Editing an antibody Fv against a DUF6894 protein from Salinarimonas soli

The target is a DUF6894 domain-containing protein from Salinarimonas soli, represented by a sequence that may be a single domain. The site spans several strands, with adjoining loops and short helical stretches.

Target: MCAYRFHCTNGTDLVVDETGHMIELESDLSDRAADVALEVLLRFPITDLSAWLVTVQDGDGRQVDVIGFDELLDLACRKPRVLATFGHGQQEAHAPGA

Starting heavy-chain (VH) and light-chain (VL) domains: VH: QVQLVQSGAEVKKPGSSVKVSCKASGYTFKYDFIHWVRQAPGQGLEWIGYILGGYGKKEYNQNFKDKATITADESTNTAYMELSSLRSEDTAFYFCARWLFPKDYWGQGTTVTVSS VL: DIQLTQSPSSLSASVGDRVTMSCKSSQSLQSKYSPVYSLAWYQQKPGKAPKLLIYWADNLESGVPSRFSGSGSGTDFTLTISSLQPEDIATYYCHQIKSGRTFGGGTKLEIK

In silico complex, binder last:
Amino acid sequence: MCAYRFHCTNGTDLVVDETGHMIELESDLSDRAADVALEVLLRFPITDLSAWLVTVQDGDGRQVDVIGFDELLDLACRKPRVLATFGHGQQEAHAPGA
Amino acid sequence: QVQLVQSGAEVKKPGSSVKVSCKASGYTFKYDFIHWVRQAPGQGLEWIGYILGGYGKKEYNQNFKDKATITADESTNTAYMELSSLRSEDTAFYFCARWLFPKDYWGQGTTVTVSS
Amino acid sequence: DIQLTQSPSSLSASVGDRVTMSCKSSQSLQSKYSPVYSLAWYQQKPGKAPKLLIYWADNLESGVPSRFSGSGSGTDFTLTISSLQPEDIATYYCHQIKSGRTFGGGTKLEIK
């Protein structure tokens, strides 16, 4: 279990991950980054996604990954999501596979 | 390890142009914001502009939009800055910097000297 | 169009002294989407690239000695060296990324 920060930026604007996330496996970082990107888009009026990135820092503040919102959103659309009690214009994208 | 290696010093005549390179390693260039900063002798730091490596998005300081042209070549992980119509006041140390919020990494700098 | 004004432009102090320097912004540097200030402090020695010391006004960069600290909010920011060392001879710059990108004019620090 390591603590990671998932800060978002377009080179000028920042969305700071103030609390961080405890991640067990480095392979889980992209899934968490996708969740962070979706949360940012739900919270803020961002219309141009092409320059937005999730930057991933470890507990020492070292940047260990950088992933574009466009790549992360494609990944997020492939995985089932549990929405809150009410979906607002979206439904779960996919039945359980496996 | 993240590294930025710049091309060597240049001596140029007024009215000519110069192209400085900044080769990046250690991370995916596609997502790199590569910035250029100059420092005239005995002066402070001035931001020139940036390019986002793989997406080609650019922004310039208004004071440099007619002086500098920033480009990138994703196949070689290299950013370039070309300065046109050189004047003696363009004599400066020129840095590239990779700003990967909150962190940054700087090239070693390139001296450009403009003299008659 | 955010201007940063650093003061003093130069200063001289003795080893062991507490040193402070100021950066004043023409506008609030509070980030648009987060409760942080988009201000950094850099140390630069002659012929070298700037070295990041402090980011988001008060966050110490990894590997930077703990004698360096940043403080301030809104438009007024301070870099402090709690006990000056000989290797701290440098020019110090503040830098903002809230709107555009600008550097302060620098504070040149010398040892008496």

All structures and binding outcomes here come from computation, not experiment. Numbering is sequential along each chain rather than by an antibody scheme, and residues without a chain label belong to the target.

Initially, heavy-chain CDR-H1 lies against L53 and V66 to G68, CDR-H2 approaches S50, A51 and D70, and CDR-H3 hydrogen-bonds to Q57 and Q63. The light-chain loops cover G11 to E18 and reach F44. Each round edits the best design so far, called the parent.

Round 1 introduces heavy-chain Y55K/F101Q and light-chain S31Y, which the model estimates boost binding. In CDR-H2, heavy-chain K55 turns a hydrogen bond with D70 into a salt bridge, pairing opposite charges. In CDR-H3, heavy-chain Q101 retains L14, adds T9, and shifts a backbone hydrogen bond from Q57 to T55 while keeping the one to Q63. Light-chain Y31, in CDR-L1, rests against D13 and L14, where serine only grazed L14. Any of these could contribute, and all pass into the new parent.

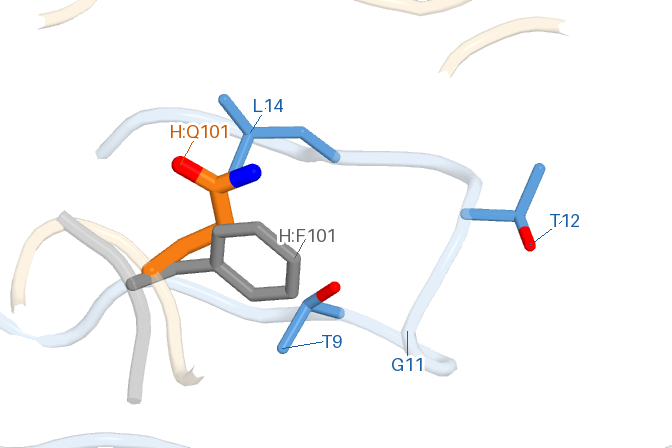
Heavy-chain F101Q near T9, G11, T12 and L14, with the old side chain gray, the new one orange and target residues blue. Each close-up shows one of several predicted models, with close polar atoms joined by dashes; only those that persist from model to model count as bonds in the text.

After round 2, heavy-chain L100A with light-chain V36I/I97L, predicted affinity is much lower. Heavy-chain L100 in CDR-H3 sits against L53, T55, Q63 and V66. Alanine gives up nearly all of this, and neighboring heavy-chain Q101 loses its backbone hydrogen bonds. Light-chain I36 adds contact with L14, while light-chain position 97 remains marginal. The vacated, partly hydrophobic patch is the likeliest cost, and the parent stays.

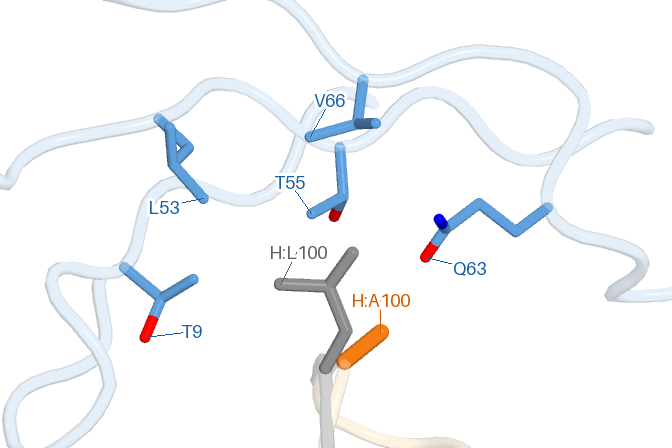
Heavy-chain L100A among T9, L53, T55, Q63 and V66.

In round 3, heavy-chain L100W with light-chain Y33W/S34F/W56T appears to compromise modelled binding severely. No reliable complex emerges, so only the parent's contacts offer clues. Large rings replace heavy-chain L100 and light-chain S34, which lies close against L14 and V16, and may crowd both sites. Light-chain Y33 also grows beside F44, while threonine removes the CDR-L2 ring covering H7, L14 and V16.

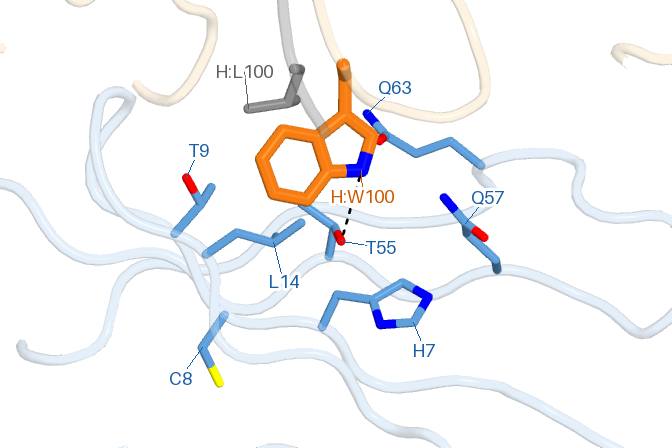
Heavy-chain L100W near H7, T9, L14, T55, Q57 and Q63.

Round 4 tests heavy-chain G26Y/F33Y/K57N, and the predicted effect is favorable. In CDR-H1, heavy-chain Y33 keeps the ring's contacts with N10, G11 and L53 and adds hydrogen bonds to the backbone of N10 and A51, a natural use for its hydroxyl. Heavy-chain N57 exchanges contact with A51 for a hydrogen bond to S50, while heavy-chain Y26 makes no lasting contact. The added polar bonds plausibly explain the gain, and this design becomes the parent.

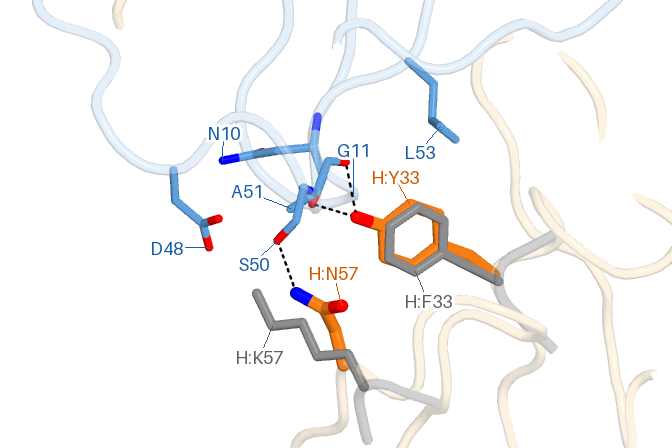
Heavy-chain F33Y/K57N beside N10, G11, S50, A51 and L53.

The round 5 binder, bearing heavy-chain Y31D and light-chain Y33H/S62W/R101L, is predicted to fall far below the parent. The model cannot place it with confidence. Heavy-chain Y31 had covered L53 and V66 to G68 and hydrogen-bonded to E71, which aspartate would probably repel. The light-chain edits shrink the ring beside F44, add bulk near D60, and remove the CDR-L3 arginine that bonded to G11 and T12.

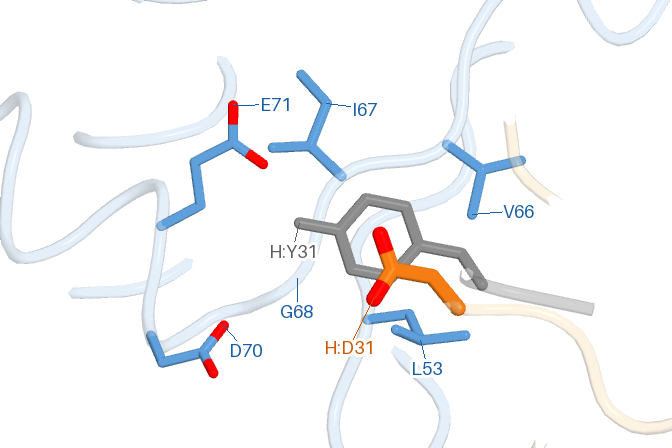
Heavy-chain Y31D, laid onto the parent's pose, near L53, V66, D70 and E71.

Round 6 combines heavy-chain K55S/P102V with light-chain Y31R/I97T, and the model estimates sharply diminished binding. Again the pose is unresolved. Serine cannot sustain the salt bridge to D70, and valine replaces a proline that meets H7 and Q57 and probably stiffens CDR-H3. Light-chain R31 could in principle pair with D13, but sacrifices the ring over L14. Light-chain position 97 had little contact to lose.

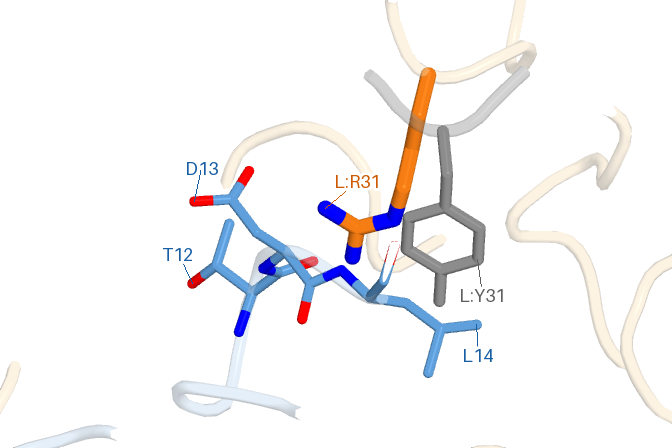
Light-chain Y31R, overlaid on the parent's pose, beside T12, D13 and L14.

After heavy-chain K55E/K103E and light-chain Y31D in round 7, computed affinity is far lower. There is no dependable structure, but charge repulsion is a reasonable inference, since heavy-chain E55 would face D70 and light-chain D31 would face D13. The CDR-H3 edit also removes a lysine that hydrogen-bonded to the G61 backbone and touched Q63.

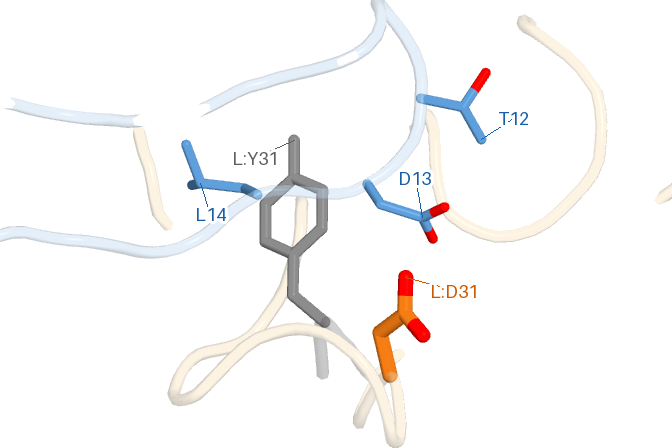
Light-chain Y31D, superposed on the parent's pose, next to T12, D13 and L14.

In round 8, heavy-chain Y31M/Y33Q with light-chain Y33L appears to weaken predicted binding greatly. Heavy-chain M31 has no stable contact, and heavy-chain Q33 keeps only the hydrogen bond to N10. Light-chain L33 retains V15 and F44 but loses D13 and P45, and heavy-chain L100 leaves L53 and T55. These flexible side chains seem unable to reproduce the broad coverage of the rings.

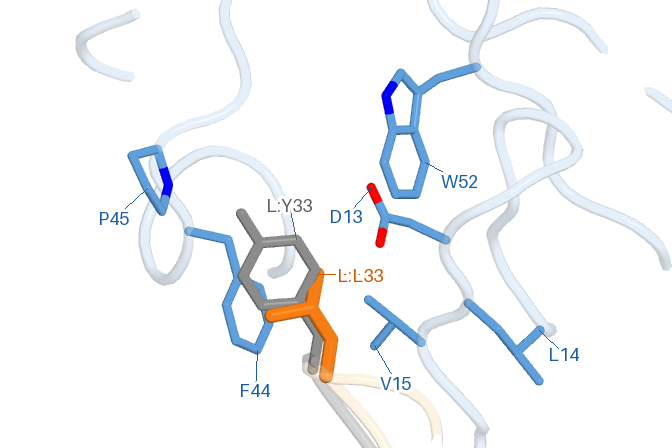
Light-chain Y33L among D13, V15, F44, P45 and W52.

Round 9 makes heavy-chain K30Y/Y33F and light-chain S34G, with a strongly unfavorable predicted effect. Heavy-chain F33 preserves the ring contacts but loses the bonds to N10 and A51. Light-chain G34 loses the serine's hydrogen bonds to the backbone of L14 and V16, and heavy-chain position 30 stays uninvolved. The pattern suggests that hydroxyls bonding to target backbone matter, although neither is tested alone.

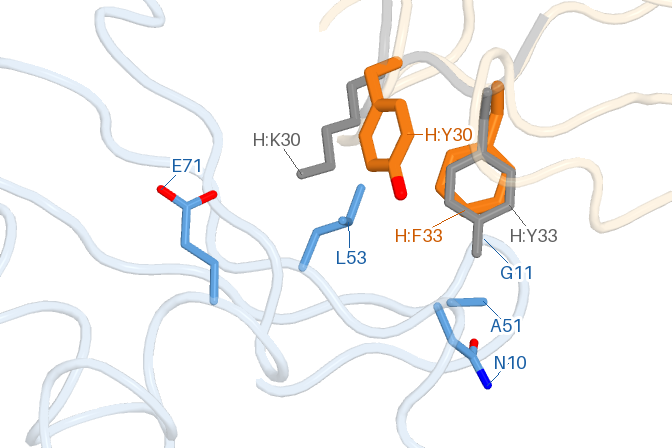
Heavy-chain K30Y/Y33F with N10, G11, A51, L53 and E71.

In round 10, the binder bearing heavy-chain Q101G and light-chain Y33F/R101Y markedly underperforms the parent in the model. Glycine abandons T9 and L14 and loses the backbone bonds to T55 and Q63, perhaps because the loop loosens. Light-chain F33 keeps its neighbors and adds W52, while light-chain Y101 still bonds to G11 and now leans on T12. The contacts thus point mainly to CDR-H3.

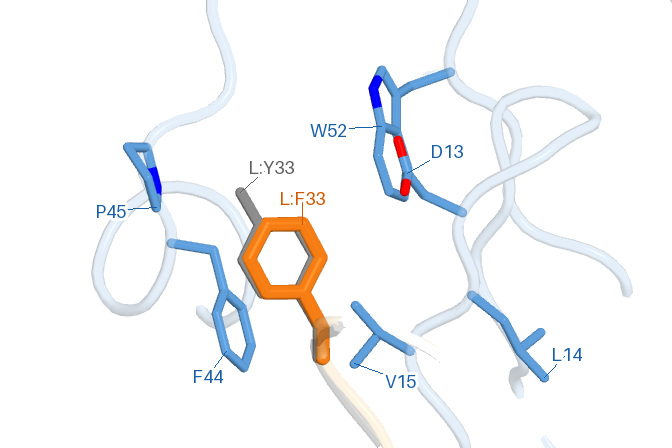
Light-chain Y33F beside D13, V15, F44, P45 and W52.

For round 11, heavy-chain L100R with light-chain Y31F/V36A, the model estimates a large loss of binding. Arginine reaches Q63 and V66 but leaves L53 and T55, and heavy-chain Q101 again loses its backbone bonds. Light-chain F31 lets go of D13, and light-chain A36 scarcely reaches V16. Taken with alanine and tryptophan, arginine suggests that heavy-chain position 100 suits a medium-sized hydrophobic residue.

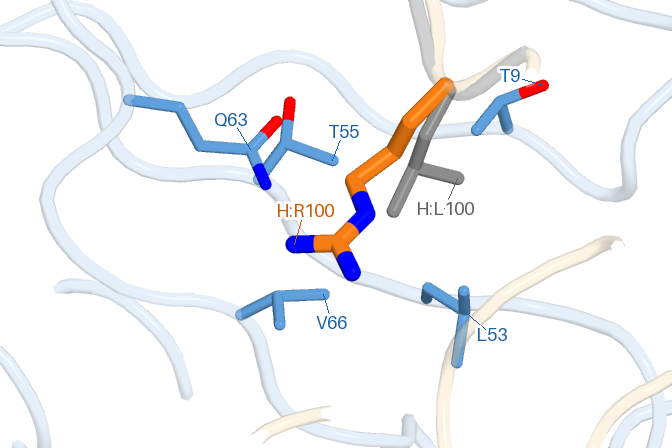
Heavy-chain L100R near T9, L53, T55, Q63 and V66.

After round 12, heavy-chain Y31P/N57R with light-chain Y31N, predicted affinity is lower. Proline keeps only L53, giving up V66 to G68 and the bond to E71. Light-chain N31 trades D13 for a hydrogen bond to the L14 backbone. Salt bridges form from heavy-chain R57 to D48, heavy-chain K30 to D65 and heavy-chain K55 to E71, but apparently do not repay the lost contacts.

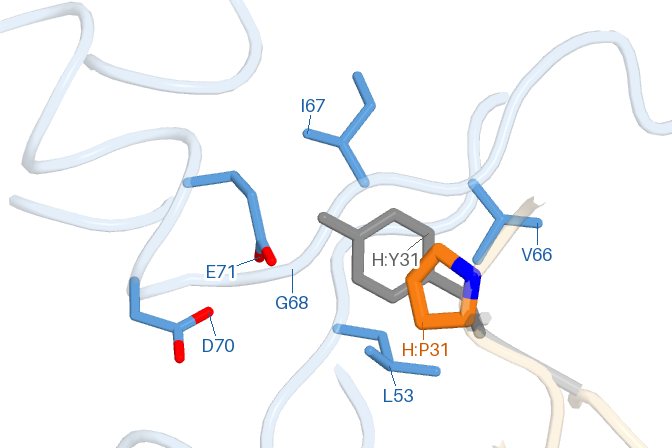
Heavy-chain Y31P facing L53, V66, I67, G68 and E71.

In round 13, heavy-chain Y33W/L52F with light-chain R101Y appears to reduce computed binding. Tryptophan touches N10, G11 and A51 but loses L53 and the tyrosine's hydrogen bonds, so extra ring area seems a poor substitute for the hydroxyl. Heavy-chain F52 only brushes S50, and light-chain Y101 rests on T12 without the arginine's hydrogen bonds.

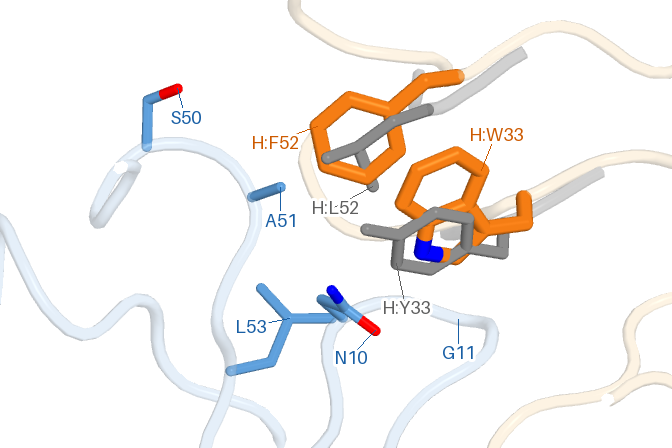
Heavy-chain Y33W/L52F around N10, G11, S50, A51 and L53.

Round 14 pairs heavy-chain N57G with light-chain K32R/Y33S/W56Y, and the predicted effect is highly unfavorable. No trustworthy pose is available to explain it. Serine would strip away the ring over V15, F44 and P45, tyrosine would offer H7, L14 and V16 less surface than tryptophan, and glycine removes the side chain that bonded to S50. Light-chain position 32 was only peripheral.

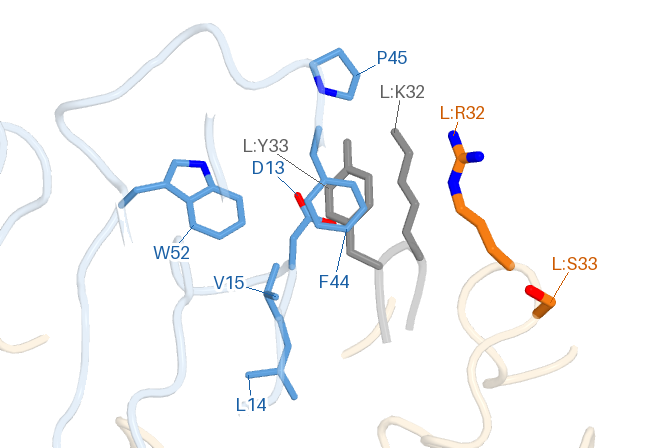
Light-chain K32R/Y33S, laid onto the parent's pose, near D13, V15, F44 and P45.

The round 15 binder, bearing heavy-chain Y31F/P102G and light-chain S34G/S62I, is predicted to trail the parent by a wide margin. Heavy-chain F31 keeps its neighbors but cannot hydrogen-bond to E71. Heavy-chain G102 releases H7 and Q57, heavy-chain Q101 loses its backbone bonds, and light-chain G34 again forfeits the bonds to L14 and V16. The glycines may loosen both loops. Contact between light-chain I62 and R62 and new salt bridges to E71 do not compensate.

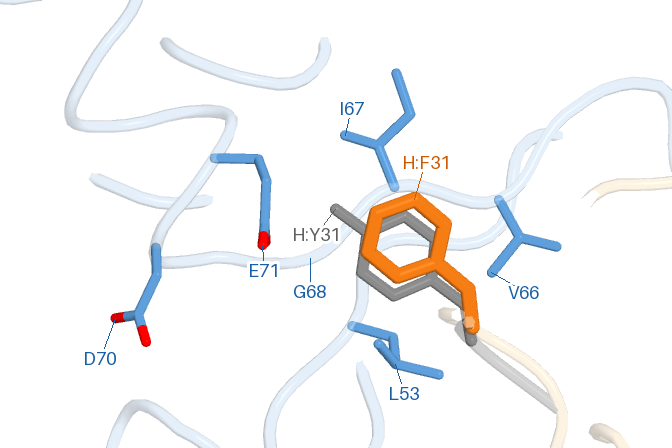
Heavy-chain Y31F alongside L53, V66, I67, G68 and E71.

Round 16 introduces heavy-chain Y31H and light-chain Q30L/I97L/R101Y, which the model estimates improve binding. Histidine loses L53 and G68 but retains V66, I67 and the hydrogen bond to E71, which no other replacement is seen to keep. Light-chain Y101 swaps hydrogen bonds for packing against T12, which light-chain Y31 now also reaches. Neither light-chain leucine engages appreciably, and heavy-chain N57 loses S50. The contacts do not readily explain the gain, and light-chain I97L and R101Y both featured in weaker predictions earlier. The whole set enters the parent.

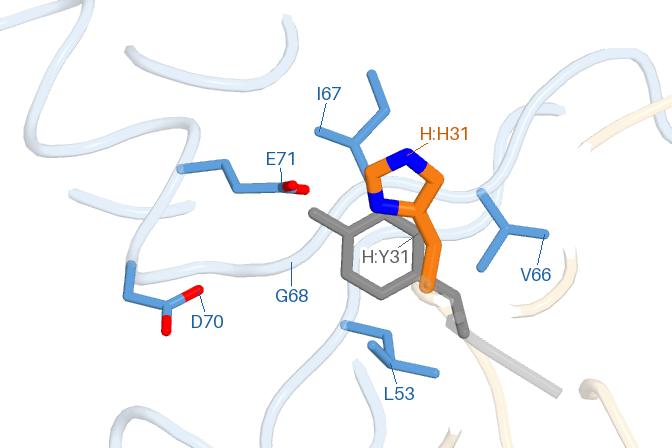
Heavy-chain Y31H next to V66, I67, D70 and E71.

After heavy-chain H31L/Y33D/K103T and light-chain S34M in round 17, predicted affinity is far lower. The complex cannot be modelled with confidence. Leucine cannot hydrogen-bond to E71, aspartate removes the ring beside N10 and L53, and threonine shortens the side chain touching Q63. Methionine lacks the hydroxyl suited to the backbone of L14 and V16.

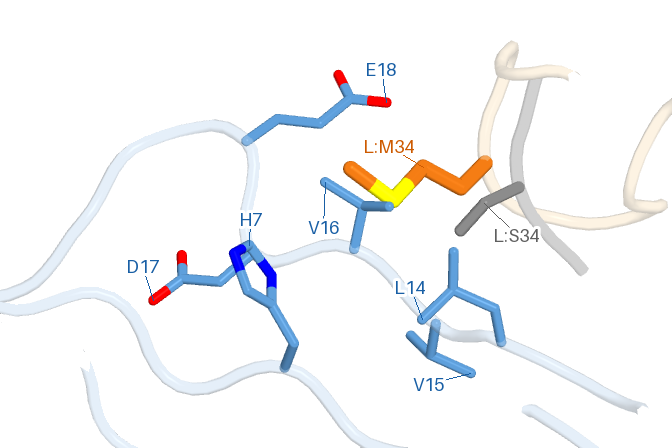
Light-chain S34M, overlaid on the parent's pose, near L14, V15, V16 and E18.

The best design overall is that of round 16, which has a confidently modelled interface and is predicted to bind far better than the start. It carries heavy-chain G26Y/Y31H/F33Y/Y55K/K57N/F101Q and light-chain Q30L/S31Y/I97L/R101Y.

Final sequences: VH: QVQLVQSGAEVKKPGSSVKVSCKASYYTFKHDYIHWVRQAPGQGLEWIGYILGGKGNKEYNQNFKDKATITADESTNTAYMELSSLRSEDTAFYFCARWLQPKDYWGQGTTVTVSS VL: DIQLTQSPSSLSASVGDRVTMSCKSSQSLLYKYSPVYSLAWYQQKPGKAPKLLIYWADNLESGVPSRFSGSGSGTDFTLTISSLQPEDIATYYCHQLKSGYTFGGGTKLEIK

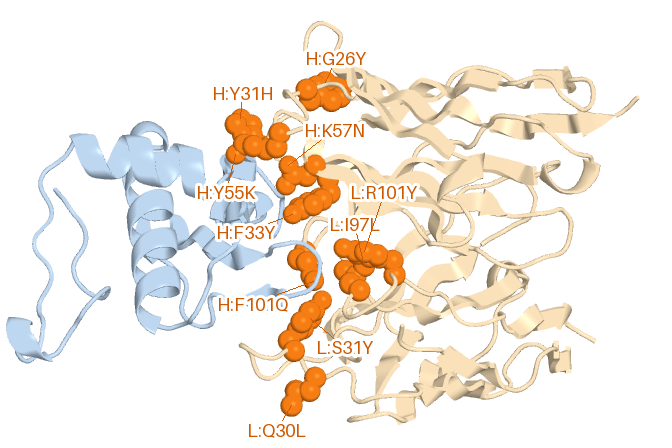
The final complex, with the target pale blue, the binder pale orange and side chains that differ from the start as orange spheres.

Because edits always came in groups, the preferences at single positions remain inferences. On the heavy chain, the predictions favor a hydrogen-bonding ring at 31 for E71, tyrosine at 33 for the backbone of N10 and A51, and a positive charge at 55 for D70. In CDR-H3 they favor leucine at 100 near Q63, glutamine at 101 against T9 and L14, and proline at 102 against H7 and Q57. On the light chain, they favor tyrosine at 31 over T12 to L14, an aromatic ring at 33 over V15, F44 and P45, and serine at 34 for the backbone of L14 and V16, with V36 and W56 completing the cover of V16. They disfavor acidic residues facing D13, D70 or E71, glycine in the contacting loops, replacements for heavy-chain L100 of very different size or charge, and new salt bridges obtained at the cost of established packing and hydrogen bonds.